The target was an SRPBCC family protein.

Target sequence: MQVAENFVTSAEPAIVWKVLADVERWHEWTPTVLEIKPLGNSGMVVGARYRVVQPRLRPAVYQVTECVPDRRFTWVQRFPGAAMVADHRITQREASTEVELSFSSSGLLGNIVGKVFSRLITNYVRTEARSLKHRCESGI

Starting minibinder sequence: NIDDIIKEIKDYFGDSLAIILDALSSDDYDDLDEEEKEDIKEELEKAIAEFEKKLQKLKEELEKLQQ

The two are predicted to dock like this:
Amino acid sequence: MQVAENFVTSAEPAIVWKVLADVERWHEWTPTVLEIKPLGNSGMVVGARYRVVQPRLRPAVYQVTECVPDRRFTWVQRFPGAAMVADHRITQREASTEVELSFSSSGLLGNIVGKVFSRLITNYVRTEARSLKHRCESGI
Amino acid sequence: NIDDIIKEIKDYFGDSLAIILDALSSDDYDDLDEEEKEDIKEELEKAIAEFEKKLQKLKEELEKLQQ
């Protein structure tokens, strides 16, 4: 299963990054997140682990696998037979910033879980994208 | 060898089995249409076939230990 949502904003990449990378505050701007807390050092760095709680989903531990400030971060939840990858990309265009939020599942068991929750996850990724755009453009 | 097989079985039957069973008993699963449920059934059949392969390997190792 794979889902992606894109939007364009007048907000600069650094503004978008500041909102995205501050994962502990996501609950302030998206209804898809109840809580995100670090399981060790706080901060957006490769290897950082976060417990993510979302409505109607099991609490999950995501580990940051890629982090390029102002451009992207990726984090992954793993369990045997499955990987769940959430990717967040920021691309500078001439007069605007393009942002892509995506989620994918892989592995035999990951495919089953992803198919079961495909409608919920699609709605969450879409809602997160809209909420992020609003947050970045509201000047906060 | 047998340690590798045991690890593979623990990986499949541990938390992953609980997660799969919870997903299949969820309202999110119940609300899917028949085509979506058939796709999930097909993926589950593939997963069961992989489990069966691991079990067969374990049986072969058990036979070696009994010789």

All structures and binding effects described here were predicted by computation, not measured in a laboratory.

In round 1, Asp15Tyr + Leu44Ile + Ala47Leu was predicted to improve binding over the starting design and became the reference. In the binder's first helix, Tyr15 packed on target Phe79, where aspartate had made no lasting contact. In the third helix, Ile44 kept the contact with target Ile112, and Leu47 reached target Leu108 and Ile112, which alanine had only grazed. Better coverage of these nonpolar residues probably helped, although no single change could be credited.

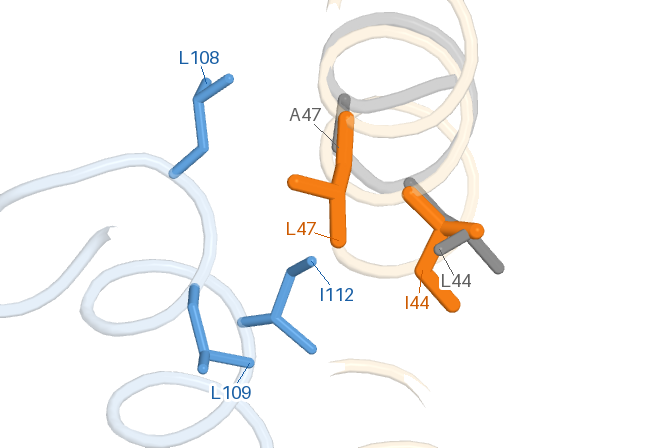
Ala47Leu and Leu44Ile beside target Leu108, Leu109 and Ile112, with old side chains in gray, new ones in orange and target residues in blue. Here and below, any dashes link polar atoms that lie close in one sampled model; a bond that most other predictions lack is treated as absent in the text.

In round 2, Ile19Ala + Asp22Ala left predicted affinity about the same, and the reference stood. Both changes lay in the first helix. Ala19 still touched target Leu109 but no longer Arg58, and Ala22 gave up the salt bridge to target Arg58. Neither lost contact appeared essential in this design.

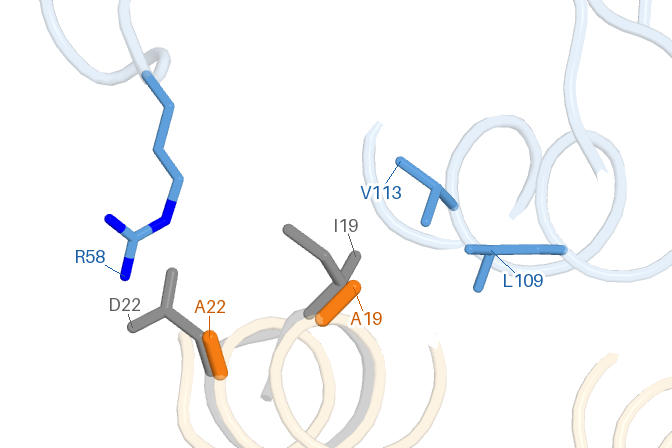
Ile19Ala and Asp22Ala with target Arg58, Leu109 and Val113.

Round 3, Tyr12Glu + Tyr15Asp + Asp39Glu + Glu43Leu, was expected to make little difference and was not kept. In the third helix, the longer Glu39 formed a salt bridge with target Lys115, and Leu43 traded a hydrogen bond to target Asn111 for added packing on Leu108. In the first helix, positions 12 and 15 lost target Gly81 and Phe79, respectively. Gains and losses may have cancelled.

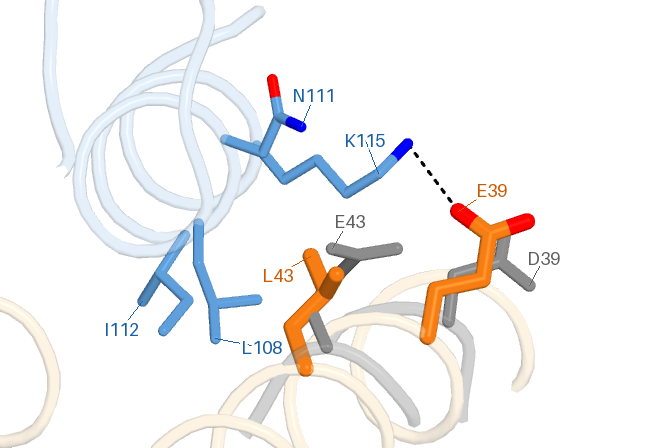
Glu43Leu and Asp39Glu with target Leu108, Asn111, Ile112 and Lys115.

With Tyr12Asp + Phe13Tyr + Ile19Val + Glu43Leu in round 4, predicted affinity was much higher, and this design became the reference. Asp12 retained target Pro80, Tyr13 newly packed on it, and Val19 exchanged target Arg58 for Phe79. Leu43 packed on target Asn111, Ile112 and Lys115 without glutamate's hydrogen bond. The unchanged binder Tyr15 gained packing on target Arg58 and hydrogen bonds to Gln77 and the Pro59 backbone. Since Glu43Leu had also appeared in the neutral round 3, the reorganized first helix plausibly mattered.

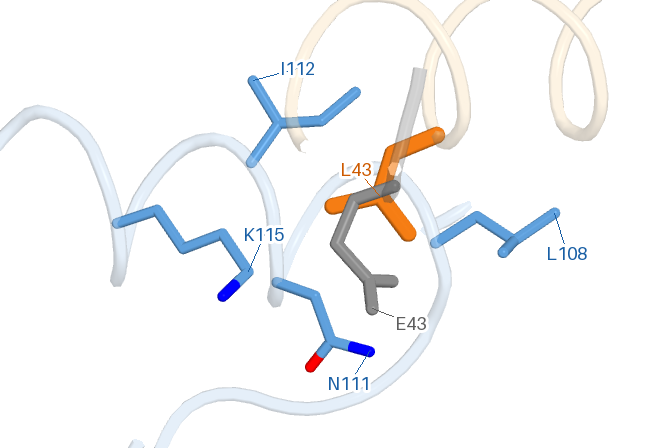
Glu43Leu with target Leu108, Asn111, Ile112 and Lys115.

In round 5, Asp22Glu + Leu43Met was predicted to impair binding severely and was discarded. Glu22 preserved the salt bridge to target Arg58, while Met43 moved from target Lys115 toward Leu108, which binder Lys46 stopped touching. These modest differences did not explain so large a loss.

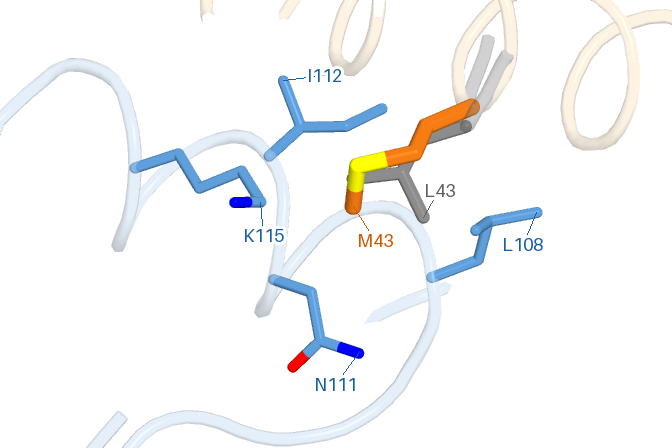
Leu43Met with target Leu108, Asn111, Ile112 and Lys115.

Round 6 introduced Asp39Val + Lys46Ser, which was expected to hurt greatly and was dropped. Val39 packed on target Leu108 and Ile112, whereas aspartate had only brushed Lys115, and the short Ser46 lost Leu108. The binder shifted, detaching its residues 12, 13 and 16 from target Pro80. These third-helix changes may have favored a different placement at the first helix's expense.

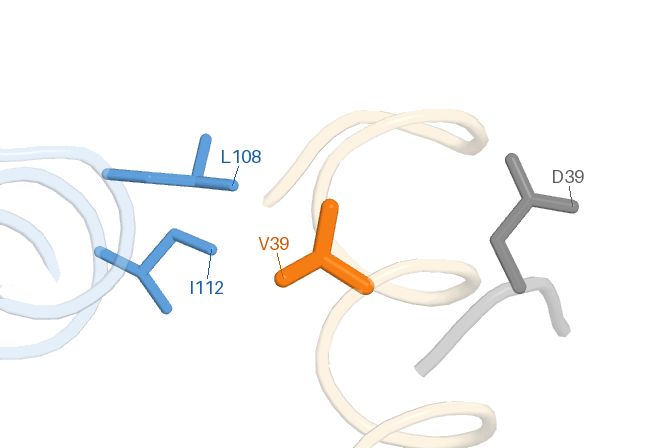
Asp39Val with target Leu108 and Ile112, the old binder superposed on the new pose.

For Asp12Arg + Ile40Val in round 7, predicted affinity was far lower, and the reference was retained. Asp12 had rested on target Pro80, and Ile40, in the third helix, on target Lys115 and Val116. The variant could not be placed reliably, so charge reversal and reduced packing were only possible explanations.

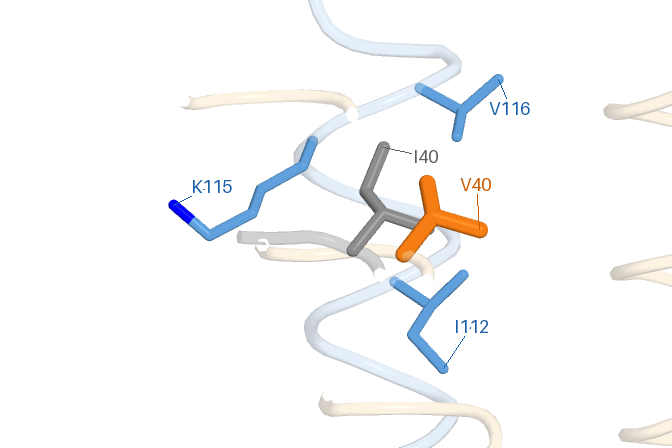
Ile40Val with target Ile112, Lys115 and Val116, the variant superposed on the earlier design's pose.

In round 8, Tyr15Arg + Ala18Phe + Asp22Tyr + Phe51Ile was predicted to impair binding sharply and was rejected. No dependable model of the complex emerged. The changes removed the hydrogen-bonding Tyr15, the salt bridge to target Arg58 and the third-helix aromatic ring on target Pro80. They also brought bulk and positive charge near Arg58, which may have crowded or repelled it.

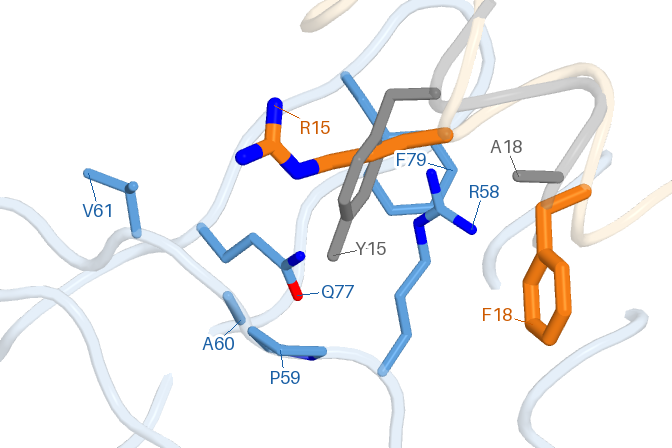
Tyr15Arg and Ala18Phe with target Arg58, Pro59, Ala60, Val61, Gln77 and Phe79.

Tyr13Val + Tyr15Ser + Ala18Arg + Ser26Phe, in round 9, gave much lower predicted affinity and was not carried forward. Val13 lost target Pro80, Ser15 kept only Phe79, and Arg18 put a like charge beside target Arg58. In a binder loop, Phe26 extended serine's contact with target Phe117 to Arg56, Val116 and Leu120, but binder Asp28 lost its salt bridge to Arg56. The added packing and new salt bridges to target Lys115 and Arg119 apparently could not compensate.

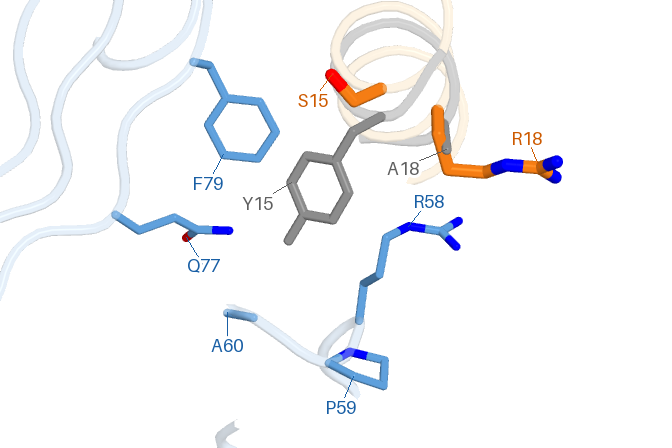
Tyr15Ser and Ala18Arg with target Arg58, Pro59, Ala60, Gln77 and Phe79.

In round 10, Ala18Gly + Leu21Gly was expected to help and became the reference. Ala18 had packed on target Arg58, whereas Gly18 hydrogen-bonded to it through the backbone. Position 21 made no lasting target contact in either form, and binder Asp39 gained a salt bridge to target Lys115. Glycine usually destabilizes helices, but here it may have let Arg58 approach the first helix more closely.

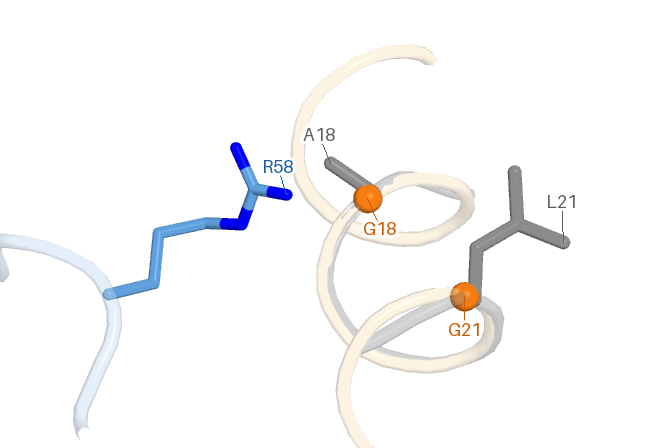
Ala18Gly and Leu21Gly with target Arg58.

Round 11, Ser16Ala + Glu35Asp, was predicted to impair binding and was set aside. In the first helix, Ala16 packed on target Pro80 but could not make serine's hydrogen bond to its backbone. Position 35 had no persistent target contact before or after, making the missing hydroxyl the likelier cause.

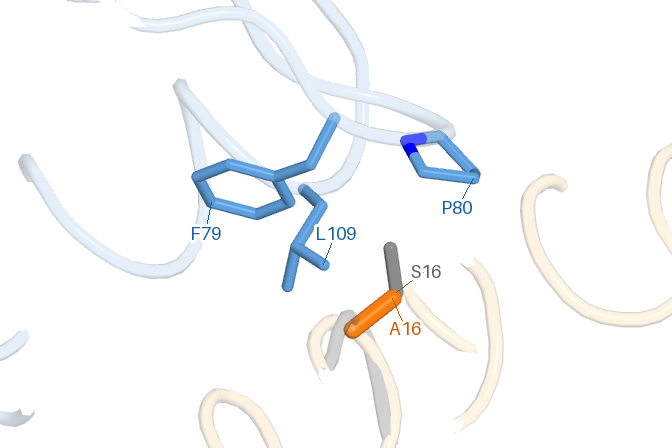
Ser16Ala with target Phe79, Pro80 and Leu109.

With Tyr15Met + Ala23Gln + Ile44Gln + Leu47Met in round 12, predicted affinity was far lower, so the reference stayed. The binder's placement was uncertain. Methionine lacked the ring and hydroxyl of Tyr15 and also replaced the leucine on target Leu108 and Leu109. Polar glutamines replaced residues that had packed on target Val116, Phe117 and Ile112, probably a poor match for that nonpolar surface.

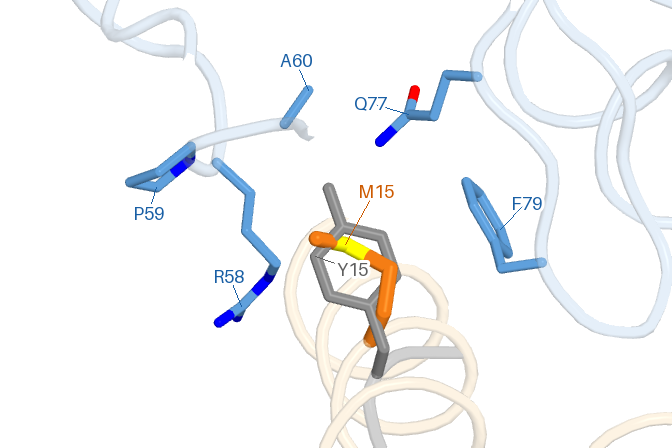
Tyr15Met with target Arg58, Pro59, Ala60, Gln77 and Phe79.

In round 13, Asp22Trp + Asp31Gln + Leu32Phe was expected to hurt badly and was discarded. Again no reliable complex was obtained. Asp22 had paired with target Arg58, Asp31 in the second helix had grazed Arg119, and loop residue Leu32 had packed on Val116. Because alanine had been tolerated at position 22 in an earlier design, added bulk may have mattered more than the lost salt bridge.

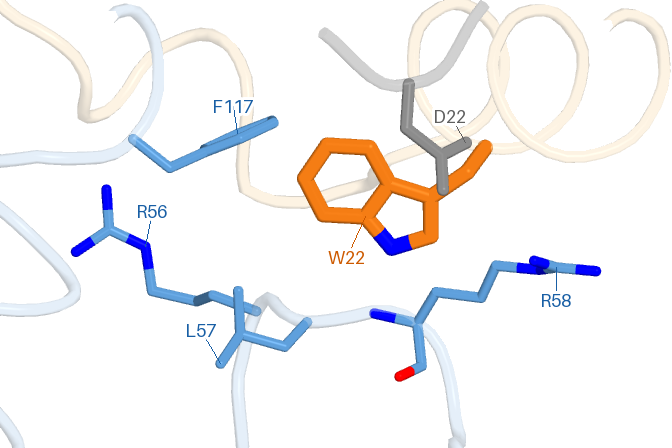
Asp22Trp with target Arg56, Leu57, Arg58 and Phe117.

Leu32Lys + Lys46Glu left predicted affinity essentially unchanged in round 14, and the reference remained. Lys32 kept the packing on target Val116 and added hydrogen bonds to the backbones of Lys115 and Val116, while binder Asp39 lost its salt bridge. Glu46 touched target Leu108 as lysine had, suggesting that reach mattered more than charge there.

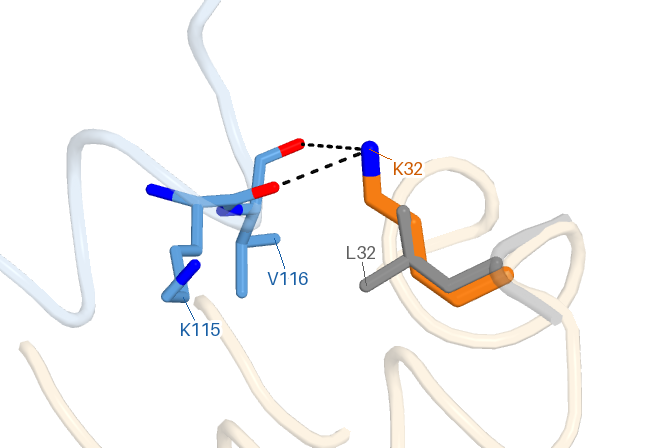
Leu32Lys with target Lys115 and Val116.

In round 15, Ile44Val + Phe51Asn was predicted to impair binding strongly and was dropped. The smaller third-helix residues lost target Ile112 and Pro80, respectively. Binder Ala23 and Asp28 also left target Phe117, and the salt bridge to Arg56 broke, suggesting that reduced nonpolar packing had loosened the wider interface.

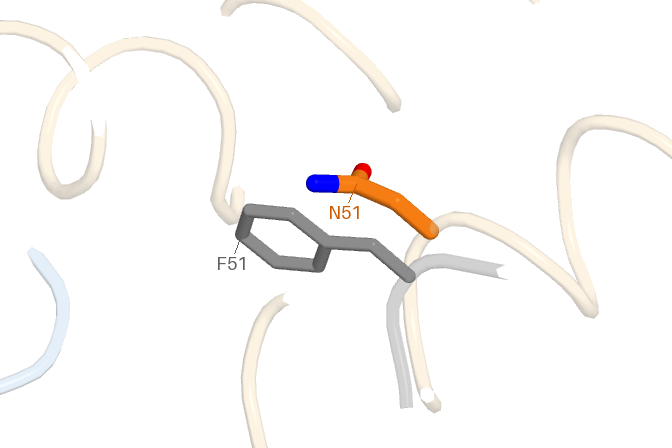
Phe51Asn, with the old binder superposed on the new pose and no target residue near enough to be drawn.

For Leu32Gln + Leu43Tyr in round 16, predicted affinity was much lower, and the variant was rejected. Gln32 lost target Val116, and the larger Tyr43 moved from target Asn111, Ile112 and Lys115 to Leu108 and Leu109. Despite new salt bridges to Lys115, contacts with target Arg56 and Phe117 were lost, possibly because tyrosine did not fit leucine's place.

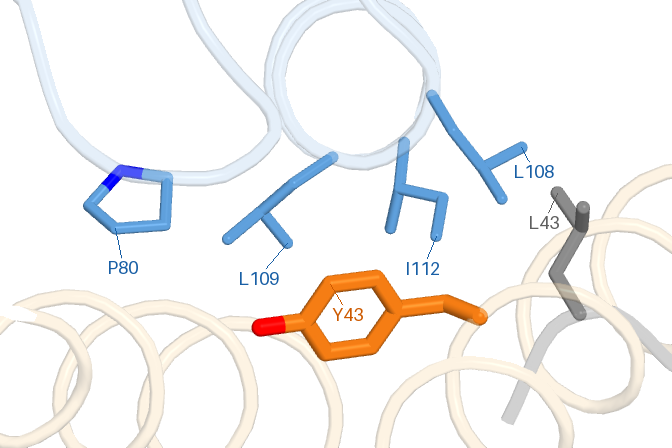
Leu43Tyr with target Pro80, Leu108, Leu109 and Ile112, the old binder superposed on the new pose.

The best design overall was that of round 10, which carried the changes of rounds 1, 4 and 10. Its interface was modelled with confidence, and its predicted affinity was far higher than that of the starting design.

Final sequence: NIDDIIKEIKDDYGYSLGVIGDALSSDDYDDLDEEEKEDIKELIEKLIAEFEKKLQKLKEELEKLQQ

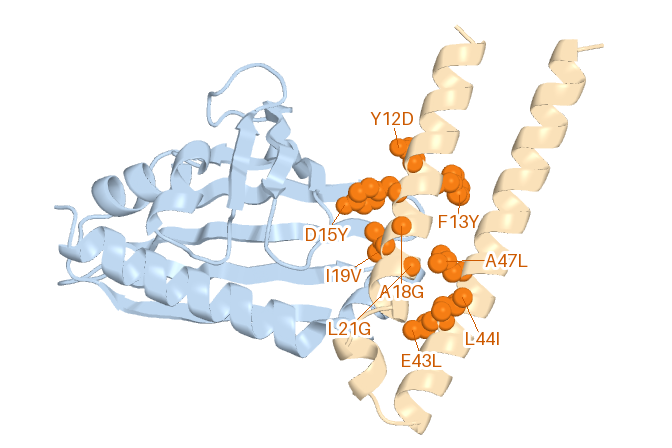
The final complex, with the target in pale blue, the binder in pale orange and side chains differing from the start as orange spheres.

Overall, the predictions favored a binder that covered two target surfaces, although the combined changes left individual contributions uncertain. Against the target's strands and loops, they favored Tyr15 hydrogen-bonding to Pro59 and Gln77, Ser16 bonding to the Pro80 backbone, aromatic residues at 13 and 51 on Pro80, and glycine at 18 beside Arg58. Against the helical surface from target Leu108 to Phe117, they favored aliphatic residues at binder positions 19, 20, 23, 40, 43, 44 and 47, with leucine at 43 and isoleucine at 44. Binder aspartates 22, 28 and 39 complemented target Arg58, Arg56 and Lys115, though the salt bridges from 22 and 39 appeared dispensable. The predictions disfavored designs that placed bulk or positive charge near target Arg58, lost the hydrogen bond to Pro80, or put smaller or polar side chains at positions 40, 44 and 51.